Target, a helix-turn-helix domain-containing protein from the Rhizobium/Agrobacterium group: MSTCIPVPMLPAEIITIKEAAYRAHVAEKKIRQWVREDGIGRQSGPGSSIQVSAVALEMKVCGATAALELLRQNQRESEDVRFYIDRVGASL

Starting minibinder, 77 residues: NNQEEALKILTEKFKEYARKMLEWLLKEYGKPEVTLEMITDAMYDMAYEEGYSYDEVDFSEEDVQKFADIYYEVVNQ

A model of the two together, with the target as the first chain:
Amino acid sequence: MSTCIPVPMLPAEIITIKEAAYRAHVAEKKIRQWVREDGIGRQSGPGSSIQVSAVALEMKVCGATAALELLRQNQRESEDVRFYIDRVGASL
Amino acid sequence: NNQEEALKILTEKFKEYARKMLEWLLKEYGKPEVTLEMITDAMYDMAYEEGYSYDEVDFSEEDVQKFADIYYEVVNQ
């Protein structure tokens, strides 16, 4: 199975699996799946907690696949990515 | 069912995974303690690597606690 490259994330954007599941209204297992398959989060090693990008989570929930790929490429100044960064920041 | 089969395979393999977790935690944090969430993450990671989709398995709190107990057996060896 191929694994997506994890999106880059700023410290303020990092949330837990529990918080991500709450925001997205899905089970924690679904968040784990999205981390593995869509790269919306990362894990530093086998003993570390999974870190989820709040920005990537919102993109995934909204079906914004193109924005997610731009975020993965660290294109934070693109309008599509900034839209979600601002949206998540307003919700925090 | 796939759930029971997955749990048997993970039970056979978890001690080696637990050693890797312990080594990483000691290196990065100097302490061996884990949360049940971290054990859960490990179990789903192992299941995926064994070829079980997320739809095929659903690990209960009891399953997770059993694997946490195995982890701490490794810590105390």

The target site had a helical part, including K29, R32, Q33 and R36, and a loop part running from Q43 to I50. The binder faced it with helix 1, helix 2 and the loop that follows them. All structures and binding outcomes here are predictions from modelled interfaces, not measurements. Every mutation was in the binder.

Round 1 tried Y48M in helix 2, where tyrosine rested against target R36. The variant's predicted affinity came out ahead of the starting design's, making it the current lead. Methionine kept the contact, and its flexible chain may fit along the arginine more easily than a ring.

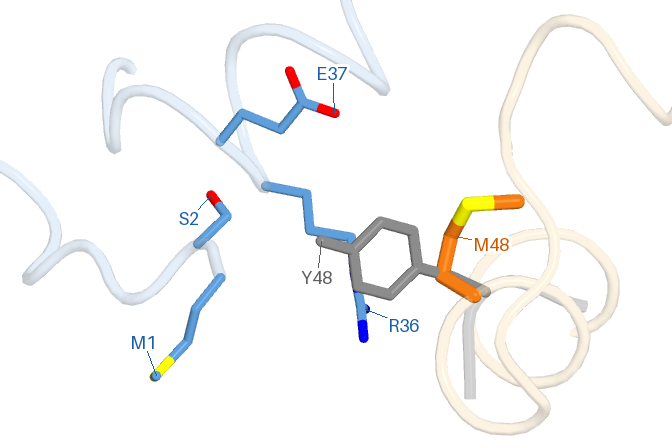
Y48M near target R36 and E37, with the old side chain gray, the new one orange and target residues blue. Here and below, any dashes link polar atoms that lie close in one sampled model; the text follows the consensus of the predictions, so the two can differ.

Round 2 tried E49Y, replacing a helix 2 glutamate that formed a salt bridge with target R36. The model indicated that this likely diminished binding, and it was dropped. Tyrosine only grazed R36, apparently gaining little for its bulk.

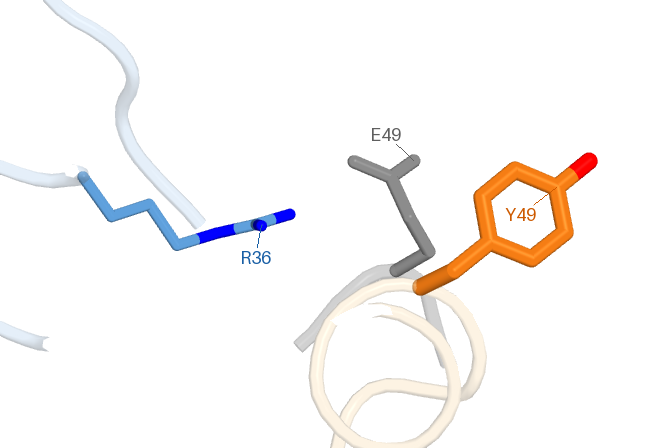
E49Y beside target R36.

Round 3 tried M38F in helix 2, where methionine brushed target G47 and S49. The computed verdict was greatly reduced binding. The variant could not be placed reliably, perhaps because a rigid ring crowds the target loop.

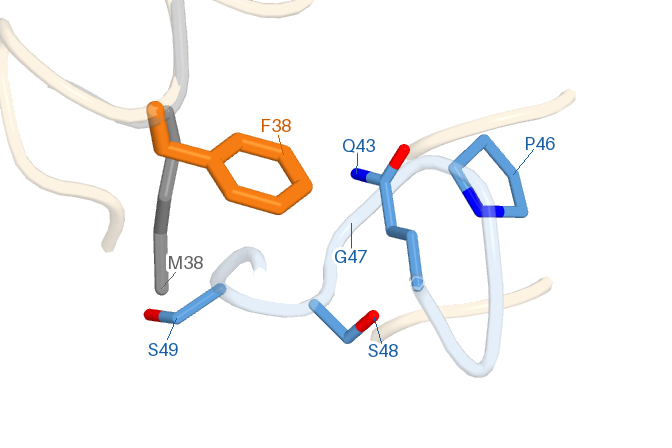
M38F laid onto the earlier design's pose, near target G47, S48 and S49.

Round 4 combined E37L and Y54I. Binder E37, in helix 2, lightly touched target I17, K18 and R32. Y54, in the loop, lay against target K29, R32, Q33 and R36, with a backbone hydrogen bond to K29. Predicted affinity fell far behind the current lead's, and no dependable pose emerged. Losing the broad tyrosine contact was a plausible cause, though the mutations were not separated.

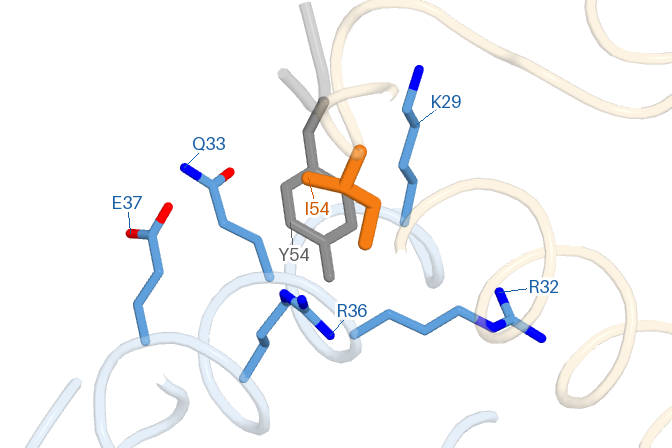
Y54I among target K29, R32, Q33 and R36.

Round 5 paired K20L in helix 1 with V57D in the loop. K20 skimmed target P46, and V57 made a backbone hydrogen bond to target K29. According to the model, the pair likely weakened binding severely. The pose was uncertain, and this round could not tell which mutation was responsible.

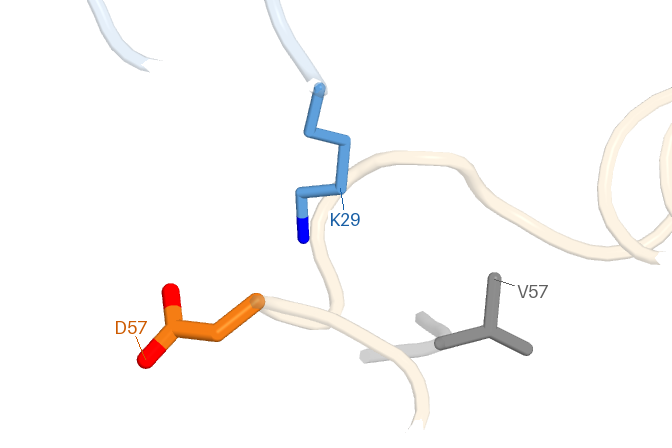
V57D laid onto the earlier design's pose, beside target K29.

Round 6 combined W24Y and M38Q. W24, in helix 1, covered target S44 through S48, while M38 lay at the edge of target G47 and S49. The predicted verdict was improved binding, and the pair joined Y48M in the current lead. Y24 hydrogen-bonded to target S44, including its backbone, and stayed against G45 and P46. Q38 hydrogen-bonded to the backbone of target G47, which binder M21 also contacted. Polar groups probably suit a glycine- and serine-rich loop with exposed backbone, but neither mutation could be credited alone.

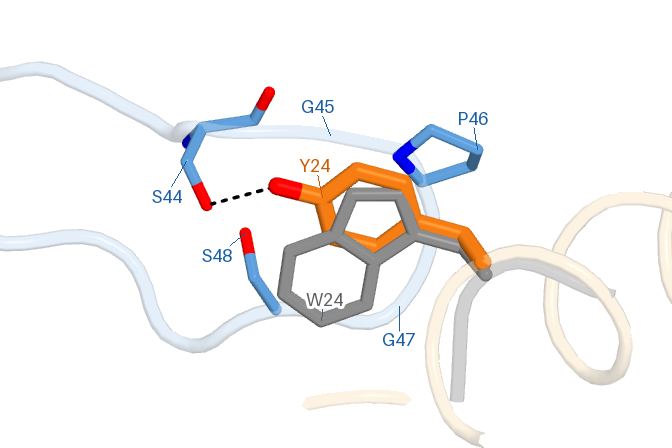
W24Y against target S44 through S48.

Round 7 tried E49K, reversing the charge of a salt-bridge partner of target R36. Predicted affinity came out about even, and the current lead stayed. Lysine made only slight contact with R36. The bridge thus seemed dispensable, so its loss alone probably did not explain E49Y.

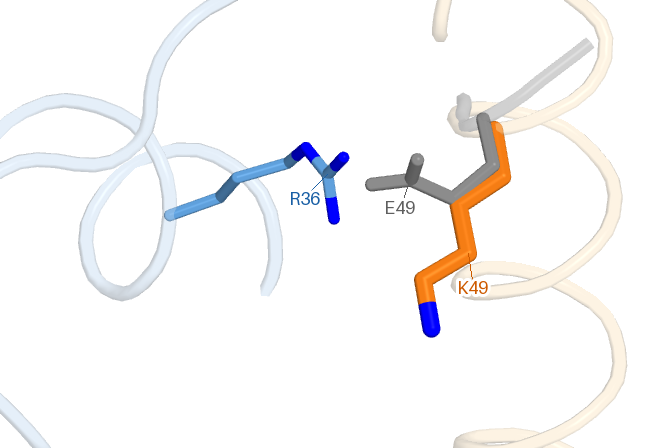
E49K beside target R36.

Round 8 paired E37A with D58R. Binder E37 sat near the like-charged target E28, and D58, in the loop, grazed target K29. The model suggested much weaker binding and gave no reliable pose. Arginine may have been repelled by K29, or E37 may have mattered more than its contacts implied.

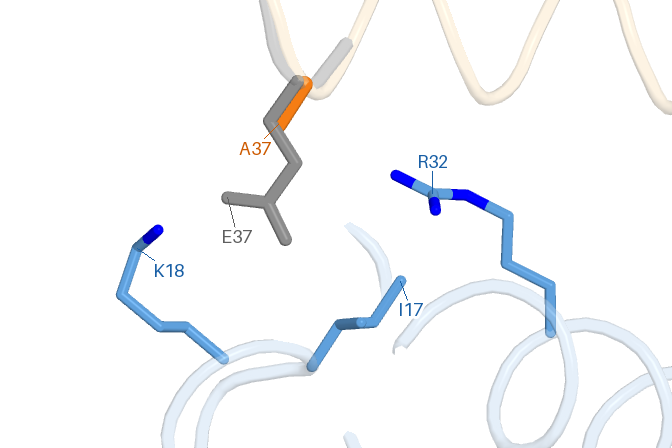
E37A laid onto the earlier design's pose, near target I17, K18 and R32.

Round 9 combined D41I and D58P. D41, in helix 2, formed a salt bridge with target R32 and leaned on I50, while D58 lightly touched target K29. The computed verdict was sharply reduced binding, with no trustworthy placement. Isoleucine cannot offer R32 a polar partner, and proline may have distorted the binder loop. Either could have contributed.

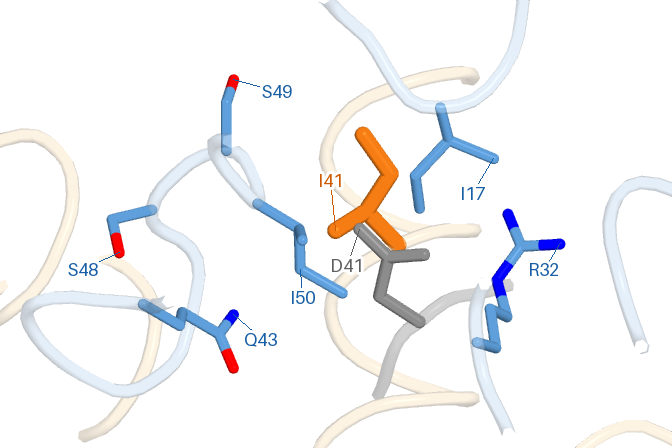
D41I laid onto the earlier design's pose, near target R32, S48 and I50.

Round 10 tried Y54M, replacing the loop tyrosine that spanned target K29, R32, Q33 and R36. Predicted affinity came out far behind the current lead's. Methionine kept the backbone bond and the other contacts but no longer reached R36. Binder E49 lost its bridge to R36, while D41 gained a backbone hydrogen bond to it. Together with round 4, this suggested that the site needs the breadth of an aromatic ring.

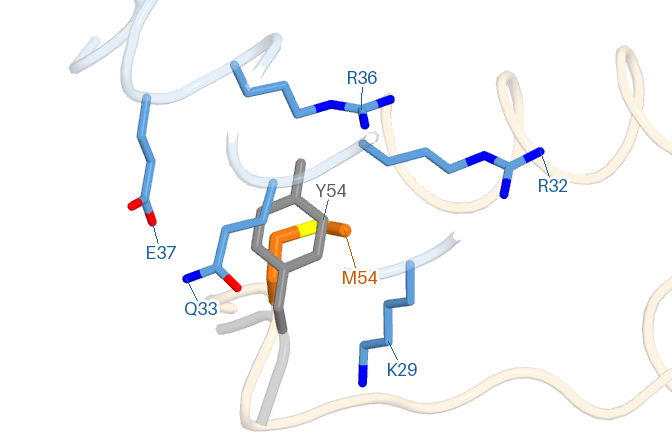
Y54M among target K29, R32, Q33 and R36.

Round 11 paired Y24V with V57A. Y24 hydrogen-bonded to target S44 and covered G45 and P46, and V57 bonded through its backbone to target K29. The model indicated a large loss of binding. V24 reached only target P46, while A57 kept the backbone bond. Binder E28 gained a hydrogen bond to target S48, and Y54 came away from target R32. Valine was probably too short and nonpolar to replace Y24, though V57A may also have played a part.

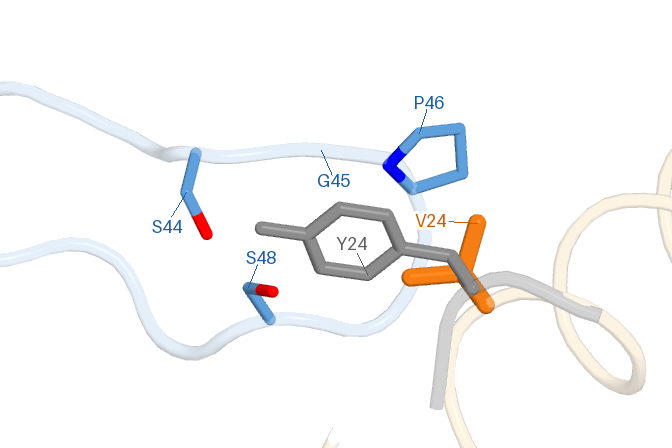
Y24V near target S44, G45 and P46.

Round 12 combined K20E and L25Y in helix 1, where K20 skimmed target P46 and L25 rested on target G47. The predicted verdict was greatly reduced binding. E20 settled against P46, and Y25 contacted G47 and S48, hydrogen-bonding to the G47 backbone. However, binder Y24 lost its bonds to target S44 and moved against S48, and Q38 traded its bond to target G47 for one to S49. The new contacts seemed to displace more useful ones.

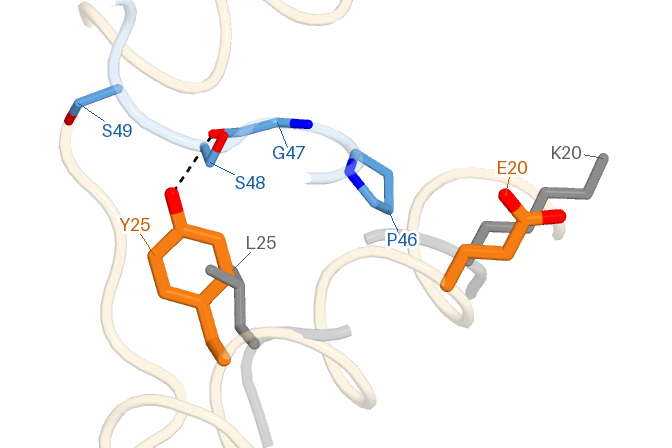
L25Y and K20E near target P46 through S49.

Round 13 tried V57D alone, at the loop position whose backbone bonded to target K29. Predicted affinity fell far behind the current lead's, and the pose was unresolved. This mutation could therefore have been enough to account for round 5. A backbone contact does not explain the sensitivity, but valine may help hold the binder loop in shape.

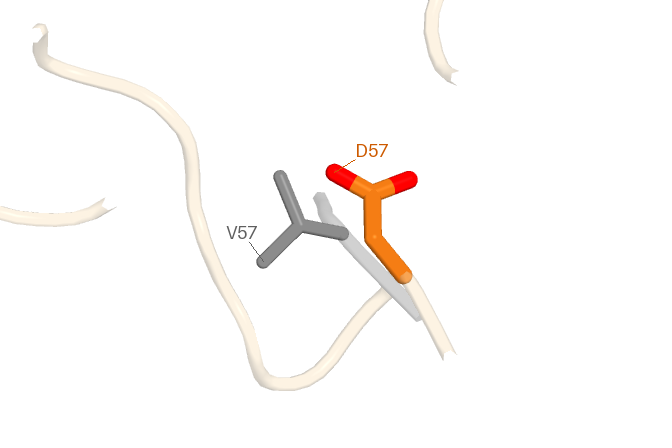
V57D, with no target residue close enough to be drawn.

Round 14 paired Y29E with D41N. Y29, in helix 1, brushed target S44 and S48, while D41 bridged to target R32 and touched I50. The model indicated that the pair likely enhanced binding, and both entered the current lead. E29 made no lasting target contact. N41 hydrogen-bonded to target R32 and the S48 backbone, and stayed against I50. Binder Q38 lost its bond to target G47 but gained contact with S48, L25 left G47, and binder E37 no longer sat near target E28. An amide can both donate and accept hydrogen bonds, which may let N41 link the two parts of the site, although its effect was not isolated.

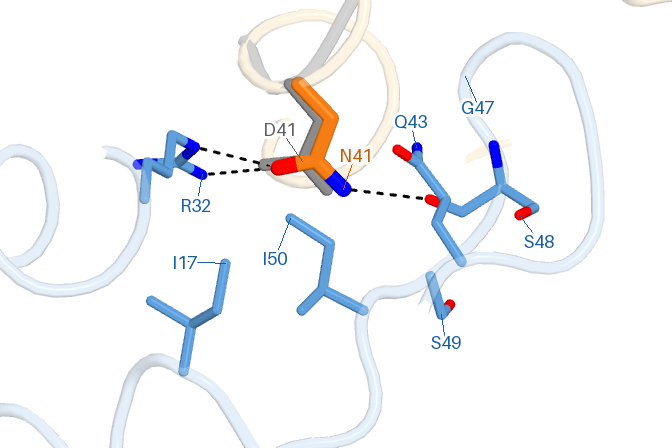
D41N among target R32, S48 and I50.

Round 15 combined Y17L and M21Y, both at helix 1 positions lying against target P46. The computed verdict was much weaker binding. L17 lost steady contact with the target, while Y21 still touched P46. Aromatic rings stack well on proline, and a ring at 21 apparently could not stand in for the one at 17, or was itself a poor fit.

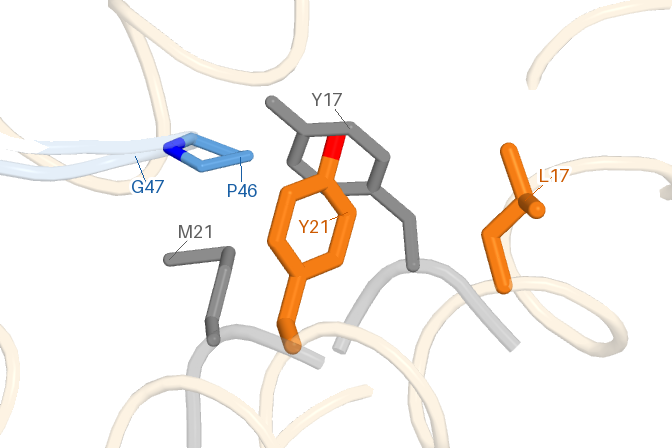
M21Y and Y17L near target P46 and G47.

Round 16 tried N2S at the start of helix 1, where asparagine had no persistent target contact. Predicted affinity came out about even, and the mutation was not kept. Serine also stayed clear of the target, which likely explained the tie.

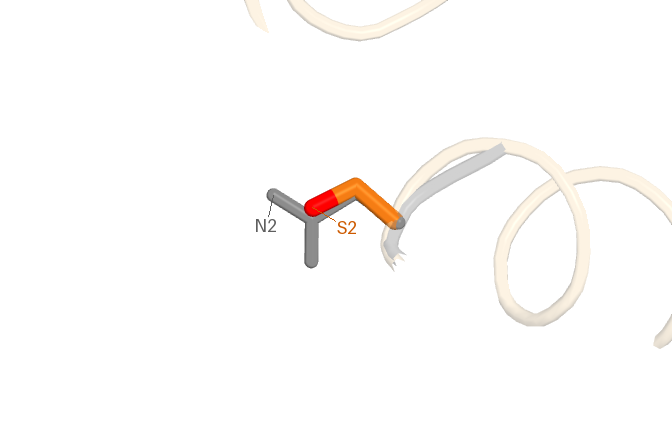
N2S, with no target residue close enough to be drawn.

Round 17 paired N41F with D58E. N41 hydrogen-bonded to target R32 and S48 and touched I50, while D58 grazed target K29. The model suggested diminished binding, so the current lead stood. F41 lay against target R32, V35, Q43 and I50, and E58 formed a salt bridge with target K29. Binder L25 gained contact with target G47 and S48, and Q38 regained its G47 bond, but Y17 left target P46. Losing that contact and the N41 hydrogen bonds may have outweighed the gains.

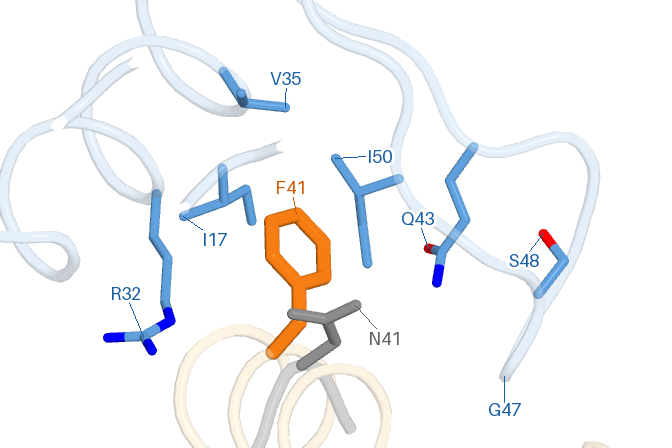
N41F among target R32, V35, Q43 and I50.

The best design came from round 14 and carried W24Y, Y29E, M38Q, D41N and Y48M. It had a confidently modelled interface and was predicted to bind far better than the start.

Final sequence: NNQEEALKILTEKFKEYARKMLEYLLKEEGKPEVTLEQITNAMYDMAMEEGYSYDEVDFSEEDVQKFADIYYEVVNQ

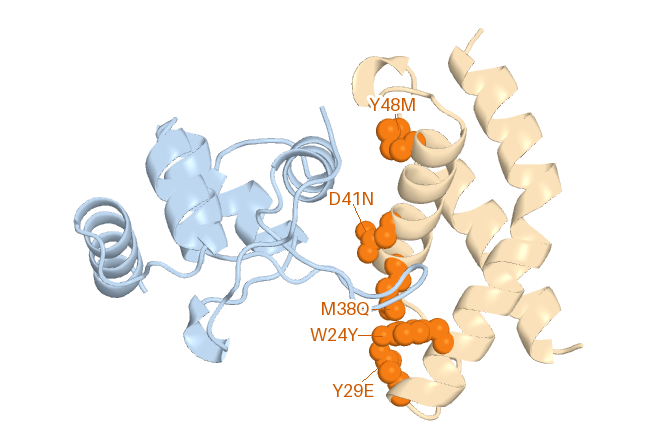
The whole final complex, with the target pale blue, the binder pale orange and side chains that differ from the start as orange spheres.

Against the target's S44–S48 loop, the predictions favored binder Y17 and M21 around P46, a hydrogen-bonding aromatic at 24, and a flexible polar residue such as glutamine at 38. Between target R32 and S48, they favored a small amide at binder position 41. Much of this evidence came from paired mutations.

Against the target's basic helix, they favored tyrosine at binder position 54, methionine at 48, and valine at 57, with its backbone bonded to target K29. Binder T40 and Y44 against target R32, and D45 bridging to target R36, persisted but were never varied. The salt bridge from binder E49 appeared optional.

The clearest things to avoid were phenylalanine at 38, tyrosine at 49, a nonaromatic residue at 54 and aspartate at 57. Paired mutations also argued against hydrophobic residues at 41, shrinking 17 or 24, and enlarging 25. Extra contacts brought no predicted benefit when established ones on the target loop were lost.